The target was a protein-disulfide reductase DsbD domain-containing protein from Gemmatimonas sp., possibly a single domain of it.

Target sequence: MTRTARWWALPRAVLMIAVSGVASAQPAVTARSAHVEAAVVERGVGRVAVGRTVRDRRVLVLTVADGWHIYGTHSGNSGIPTRLQWTMALPARVTEVQWPMPNTAVRGRDTTFEYEGEVAVPFTIETVGAPKASSHAVDITLGVCRDVCLPERLRVVFRTR

Starting binder, an 88-residue miniprotein: MRIRSDFGFTLSRETTRYVVYSDDDDDDIDYAETTRERYFFSPPKDKKYYRRYFRRLERFLRDFFEEAGYSERVFRRYIRQLRRHFRR

Here is the predicted structure of the unmutated complex.
């Protein structure tokens, strides 16, 4: 049994039935830092085949510590944009990475696009042919900020079946 | 962990690897690996070494930003903010 409190925001948010349909008991893989937690969880719709193309939907969930913030993929005129770098077992590839609308913050002369708390980022894994158990990774580079910004990089390893 | 020094903060690399087996299928994890890159840089106690310290820190941060594909503008913007923070 591997359910732990460190999953509290991410798996439970997915389990809040916001993700409809057939939920899978697929394990979630978590990467942690002092101020940011990251996990890849399975979205409830599962895998769908269209011809030879298989689409598998997942959610990258970033949880930011209270009082801290991170930035969107465009951070504005300050901050460190959040970057995702995918390492996928071929022929699988990532498509449709859907960042939610960030909050706009103004601090003096700076206008930035930020996230606080929990950030859910749906994405799609596309592959062709019969599904094959594979391991994939996402490297997440970001700045997590309160008084000063701390550059951090997290790597989450996750599987598809 | 948060850095509280006048001139420093931690950038680190941390890797956690574990294999998890479950007898329950509602929250199971088969395999998990977490890697965080954080390299600890403490400011020197003697101010005559501050220039060397910041040179090493800036070089490390440049590589760190370049590996993630950040532009030179983003990097220089961050370095300016970092230098302002440490001057105070």
């Amino acid at each position: 049994m591997t359910r732990t409190a460190r999953w509290w925001a991410l798996p439970r948010a997915v389990l809040m039935i916001a993700v409809s349909g057939v939920a899978s008991a697929q394990p979630a893989v978590t990467a942690r830092s002092a101020h940011v937690e990251a996990a890849v969880v399975e979205r409830g719709v599962g895998r769908v085949a269209v011809g030879r193309t298989v689409r598998d939907r997942r959610v990258l969930v970033l949880t930011v510590a209270d009082g801290w913030h991170i930035y969107g993929t465009h951070s504005g005129n300050s901050g460190i944009p959040t970057r995702l770098q995918w390492t996928m077992a071929l022929p699988a590839r990532v498509t449709e990475v859907q960042w939610p609308m960030p909050n706009t913050a103004v601090r003096g002369r700076d206008t930035t696009f930020e996230y606080e708390g929990e950030v859910a980022v749906p994405f799609t894994i596309e592959t062709v042919g019969a599904p094959k158990a594979s391991s994939h990774a996402v490297d997440i580079t970001l700045g997590v900020c309160r008084d000063v910004c701390l550059p951090e990089r997290l790597r989450v390893v996750f599987r598809t079946r | 962990m948060r850095i509280r020094s006048d001139f420093g903060f931690t950038l680190s690399r941390e890797t956690t690897r574990y294999v998890v087996y479950s007898d329950d299928d509602d929250d199971d994890i088969d395999y998990a690996e977490t890697t965080r890159e954080r390299y600890f840089f403490s400011p020197p106690k003697d101010k005559k070494y501050y220039r060397r310290y910041f040179r090493r820190l800036e070089r490390f941060l440049r590589d760190f930003f370049e590996e993630a594909g950040y532009s030179e503008r983003v990097f220089r913007r961050y370095i300016r903010q970092l230098r302002r923070h440490f001057r105070r």

The site centred on the target strand around P151 and R153, with a neighbouring loop from S75 to P81. The binder laid its second strand alongside and brought two helices against the adjacent surface. All structures and changes in binding described here were computed, and none was checked by experiment. Each step made substitutions in the best binder so far, the incumbent.

## Step 1: M1W and R36V

M1W with R36V brought no predicted change. Binder position 1 had no stable contact either way. On the second strand, R36 had hydrogen-bonded to the backbone of target R32 and rested against S33 and L154, whereas valine only grazed R32 in a shifted pose. Those arginine contacts seemed dispensable here, and the starting design stayed.

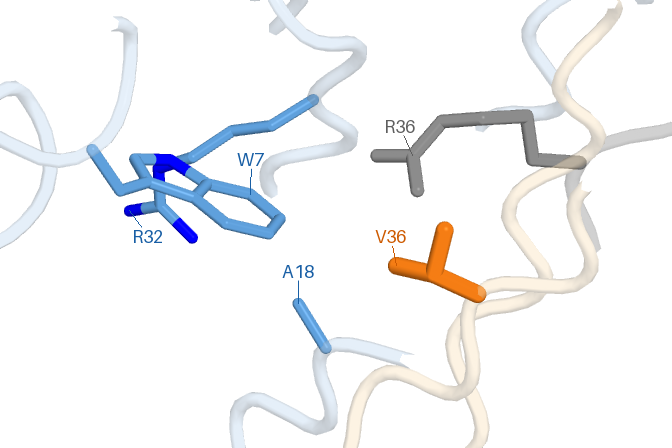
R36V near target W7, A18 and R32, with the old binder overlaid on the new pose, the old side chain gray, the new one orange and target residues blue. Each close-up shows one of several predicted models, with close polar atoms joined by dashes; the description keeps to bonds found in a majority of the models.

## Step 2: L11F, D24E and Y31N

The variant with L11F, D24E and Y31N ranked level with the incumbent and was set aside. Phenylalanine lay against target P151 just as leucine had, so the larger side chain found no new partner. Binder E24 made no lasting contact, and N31 merely brushed target V157.

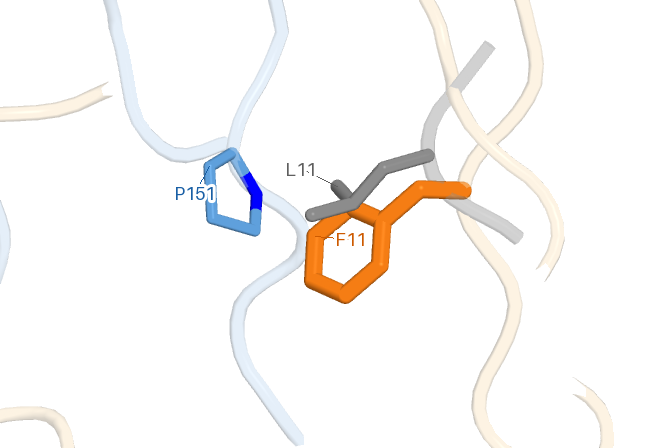
L11F beside target P151.

## Step 3: Y21N and D26W

Y21N and D26W left the ranking essentially unchanged. Binder position 21 stayed out of the interface. The loop tryptophan settled against target R159 and R161, where aspartate had only skimmed R3. Aromatic rings often pair well with arginine, but the pose moved and no net benefit was predicted. Neither substitution was kept.

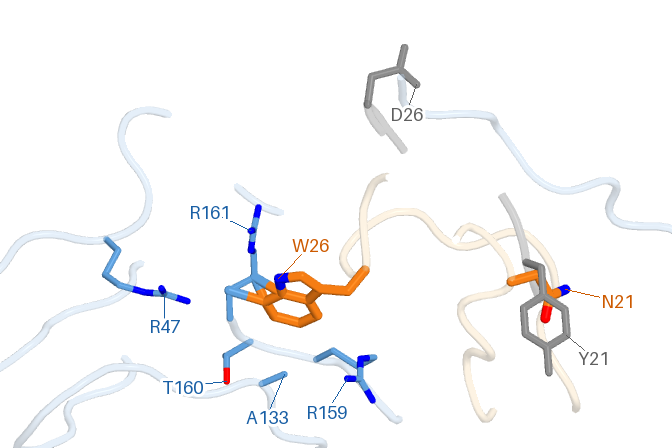
D26W and Y21N, with the old binder overlaid on the new pose, and target R47, R159, T160 and R161.

## Step 4: A32M and T34V

A32M and T34V gave a predicted gain and formed the new incumbent. Both lay on the binder's second strand. A32 had hardly reached target V29, while T34 had contacted A31 and the backbone of T30. In the new pose, M32 lay against target A39, V40 and V156, and V34 also met V156. Covering this hydrophobic patch with nonpolar side chains probably helped, though their separate shares were unknown.

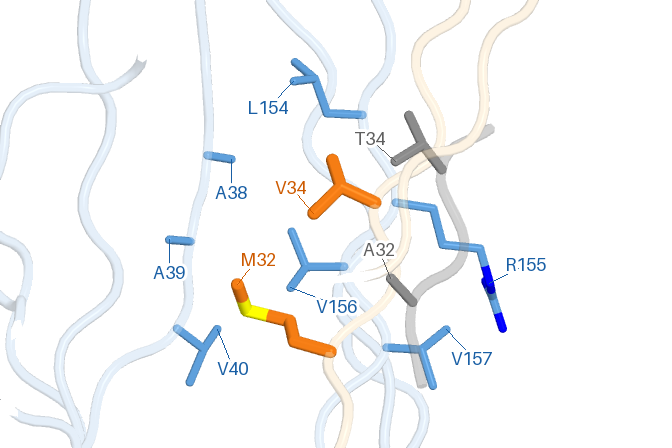
A32M and T34V with target A39, V40 and V156.

## Step 5: F64I and F65N

With F64I and F65N, the binder ranked far lower, and the incumbent held. In the first helix, F64 had nestled among target T141, P151, E152 and R153, and F65 had covered I80. The variant yielded no reliable pose, so its contacts could not be read. Replacing both rings with smaller side chains, one polar, plausibly removed a hydrophobic anchor.

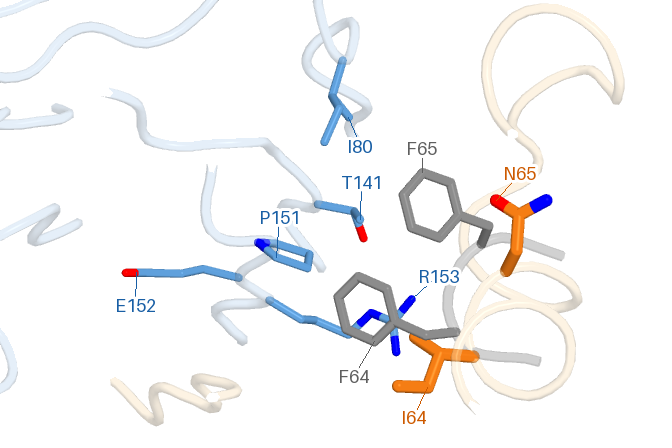
F64I and F65N, overlaid on the earlier design's pose, with target I80, T141, P151 and R153.

## Step 6: E14Q and Q81F

E14Q and Q81F produced a predicted loss and were dropped. Binder position 14 had no stable contact before or after. In the second helix, Q81 had lightly touched target S78 and G79, while phenylalanine leaned on V148 and C149 in an altered pose. The added packing did not explain the loss.

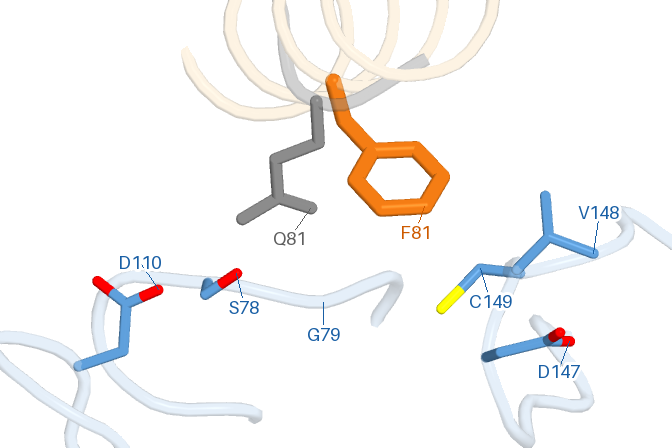
Q81F with target S78, G79, V148 and C149.

## Step 7: D25P, E67D and A68G

The combination of D25P, E67D and A68G ranked higher and was carried forward. Shortening binder E67 gave up its salt bridge to target R153 and a hydrogen bond to Q85, and glycine lost most of alanine's contact with T141. However, the pose shifted: the backbones of binder P25 and D27 bonded to target R161, and binder Y18 bonded to target E37. These additions may have outweighed the losses, but no single substitution could be credited.

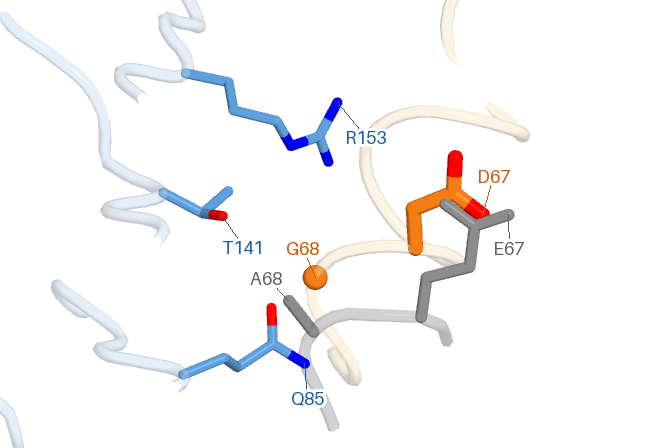
E67D and A68G with target Q85, T141 and R153.

## Step 8: V19T and E37S

No change was predicted for V19T with E37S, so the incumbent remained. Binder position 19 made no stable contact. Serine at binder position 37 lost the salt bridge to target R153 but kept the backbone hydrogen bond to it. This suggested that strand pairing could do without the charge pair.

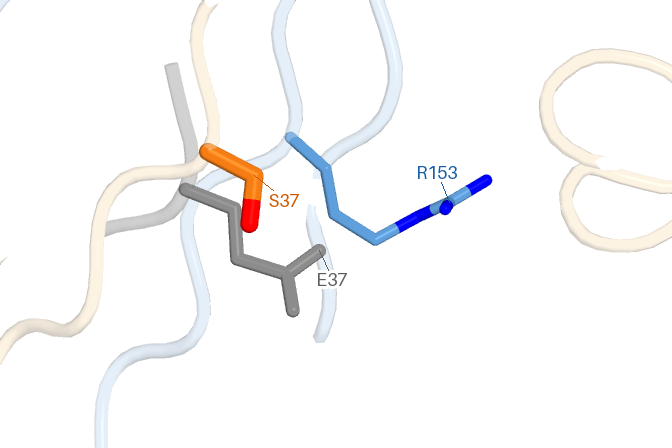
E37S beside target R153, with the old binder overlaid on the new pose.

## Step 9: R4E, M32I and F41Y

R4E, M32I and F41Y together ranked lower and were discarded. Binder position 4 stayed clear of the target, and Y41 added target L150 to its contact with P151. Isoleucine at 32 retained target V40 but lost A39 and V156. The shorter, branched side chain probably spanned the patch less well than methionine, although it was not tested alone.

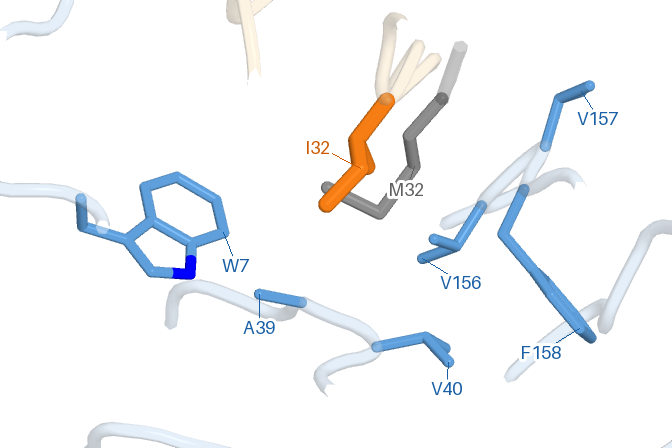
M32I with target A39, V40 and V156.

## Step 10: V74E, L82V and H85Y

A predicted gain followed V74E, L82V and H85Y, and this variant became the incumbent. All lay in the binder's second helix. V74 had only grazed target G79 and P81, whereas glutamate formed a salt bridge with R83. Position 82 remained marginal near target V148, and Y85 covered D147 and V148 as histidine had. The new charge pair was a plausible contributor, though not an isolated one.

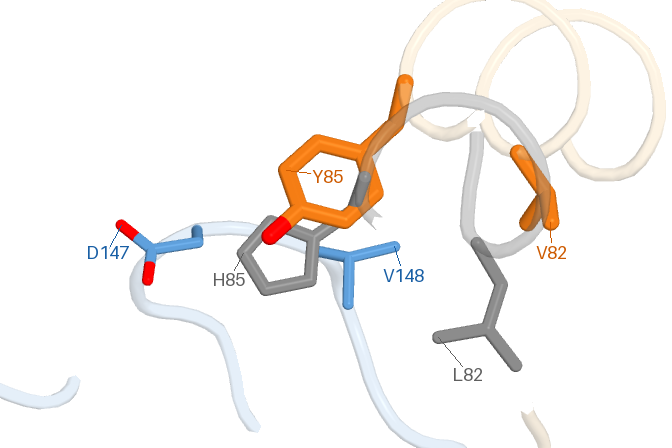
H85Y and L82V with target D147 and V148.

## Step 11: Y18R, F75L and R87L

Y18R, F75L and R87L led to a predicted loss and were not retained. Binder R18 replaced tyrosine's hydrogen bond to target E37 with a salt bridge and touched W7. L75 skimmed target I80, and position 87 stayed unengaged. As the pose moved, binder F64 lost target T141, and binder R77 lost its bonds to S75 and G79. Those distant costs may have exceeded the local benefit.

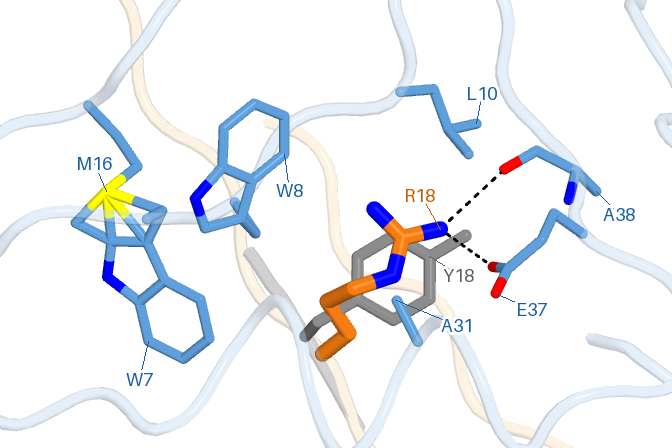
Y18R with target W7 and E37.

## Step 12: T15S, E37H and Y78V

The binder carrying T15S, E37H and Y78V ranked far lower and was rejected. No dependable pose emerged. Binder T15 had made no stable contact, and position 37 had tolerated serine, though histidine might behave differently. Suspicion fell mainly on Y78, which had lain across target I80, C149 and P151 and hydrogen-bonded to the C149 backbone. Valine offered neither that reach nor a hydroxyl.

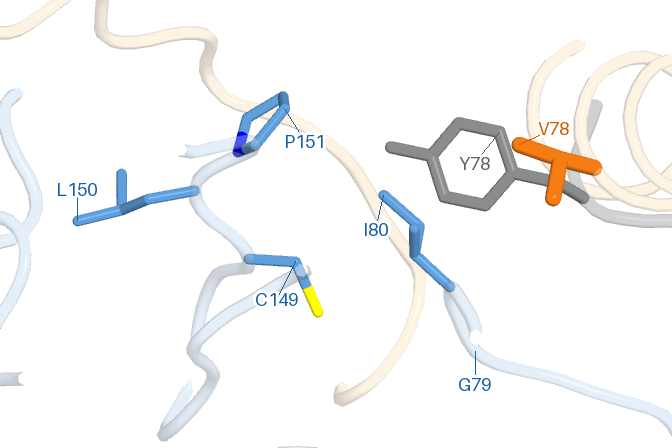
Y78V with target I80, C149 and P151.

## Step 13: T16I, V34I and R36K

T16I, V34I and R36K ranked on a par with the incumbent, which stayed. Binder I16 brushed target A18, and I34 rested on V156 as valine had. K36 lost arginine's contacts with target E152 but kept the salt bridge to target E37, the bond to the V36 backbone and the packing on L154. These conservative swaps appeared to preserve enough of the original chemistry.

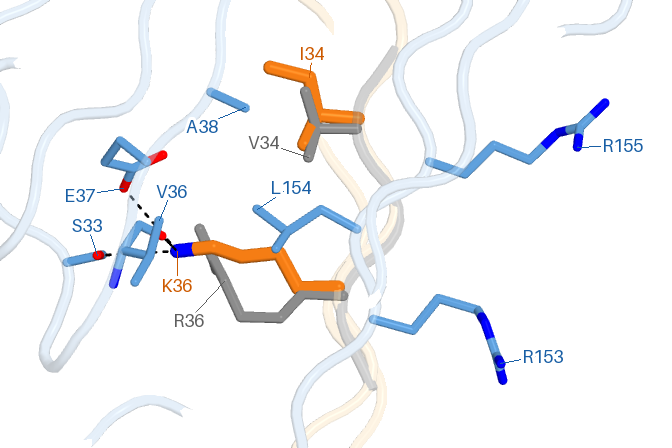
R36K and V34I with target V36, E37 and L154.

## Step 14: Y18E, P25D and Y39F

Y18E, P25D and Y39F caused a large predicted loss, leaving the incumbent in place. Binder E18 touched target R32, but put a negative charge near target E37, tyrosine's former hydrogen-bond partner. D25 lost proline's slight contact with target R161, while F39 kept tyrosine's packing and backbone bond with P151. Charge repulsion was a likely factor, perhaps alongside a looser loop.

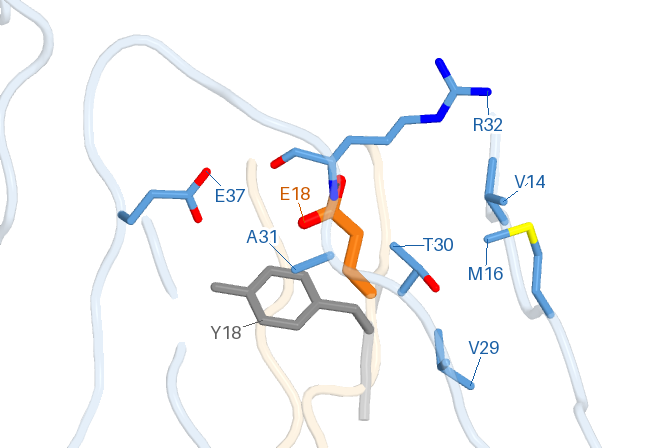
Y18E with target R32 and E37.

## Step 15: T15N, V34E and R77H

After T15N, V34E and R77H, the ranking fell steeply, and the variant was abandoned. Binder position 15 again made no stable contact. E34 lost target V156, consistent with a charge being ill suited to that nonpolar patch. R77 had bonded to target S75 and the backbones of G76 and G79, but the shorter histidine only grazed N77 and S78. Either disruption could have been costly.

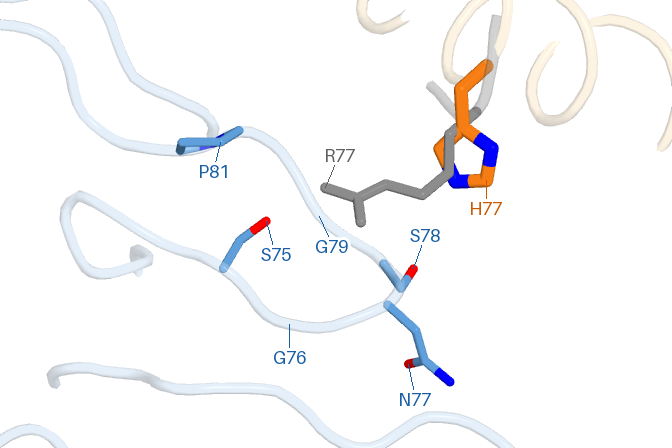
R77H with the target loop from S75 to G79.

## Step 16: E37S, L61Y and F64W

E37S, L61Y and F64W ranked far below the incumbent and were not adopted. Binder S37 again gave up only its salt bridge. In the first helix, Y61 pressed on target P151, which leucine had scarcely reached, and W64 kept phenylalanine's partners. Yet the pose shifted, and binder Y39 lost its backbone bond to target P151 while R36 lost E152. Since E37S had been tolerated earlier, the bulkier rings may have pushed the paired strands apart.

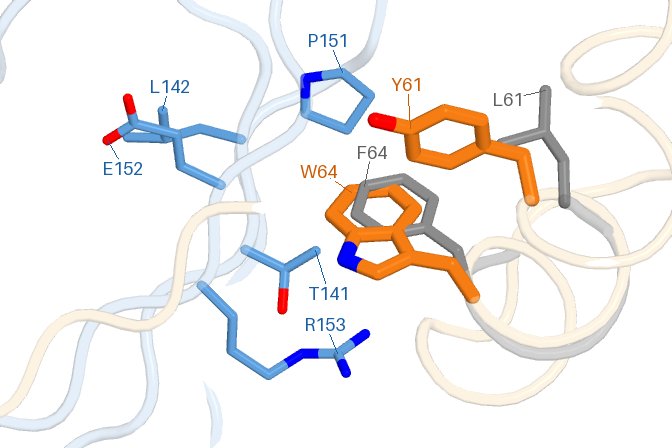
F64W and L61Y with target T141, P151, E152 and R153.

## Step 17: K45P and Y49D

K45P with Y49D gave a predicted loss, and the incumbent stood. Neither binder position, in a loop and the first helix respectively, had a stable target contact before or after. The pose nevertheless changed, gaining some packing but losing hydrogen bonds to target E37 and R161. Local contacts offered no explanation, so an effect on the binder's own shape was possible.

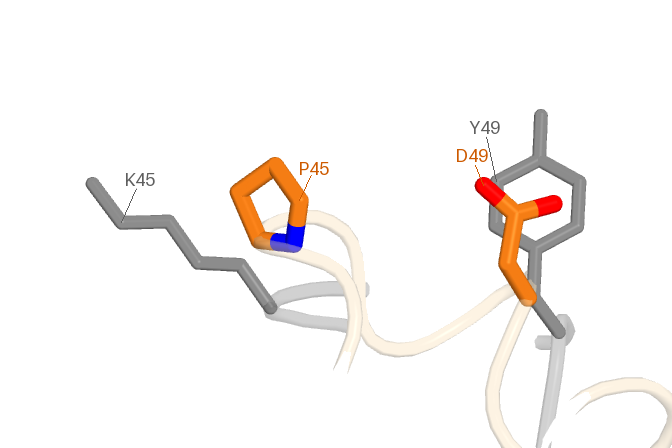
K45P and Y49D, with no target residue close enough to be drawn.

## The resulting binder and its site

The best design came from step 10 and carried D25P, A32M, T34V, E67D, A68G, V74E, L82V and H85Y. It ranked far higher than the start, with a confidently predicted interface.

Final sequence: MRIRSDFGFTLSRETTRYVVYSDDPDDDIDYMEVTRERYFFSPPKDKKYYRRYFRRLERFLRDFFEDGGYSEREFRRYIRQVRRYFRR

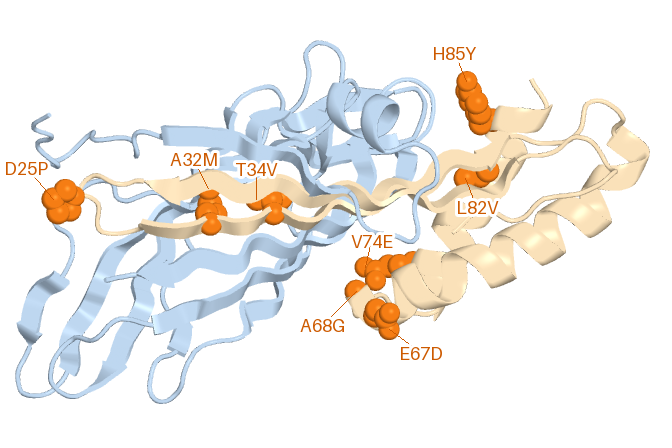
The whole final complex, with the target pale blue, the binder pale orange and side chains that differ from the start as orange spheres.

The predictions favored a binder strand paired along target P151 to R159, with a long nonpolar side chain at binder position 32 and valine or isoleucine at 34 over target V156. They favored keeping binder F64, F65 and Y78 on the surface formed by target I80, T141 and P151. Around it, the preferred design placed R77 against the target's S75 to G79 loop, glutamate at 74 opposite target R83, and Y18 beside target E37. Binder positions 36 and 37 were more forgiving.

Because substitutions came in groups, these assignments remained inferences. The predictions argued against shrinking the aromatic anchors or R77, adding bulk at binder positions 61 and 64 together, and placing acidic side chains at 18 or 34. Extra contacts did not by themselves bring a predicted gain, particularly when existing hydrogen bonds were lost elsewhere.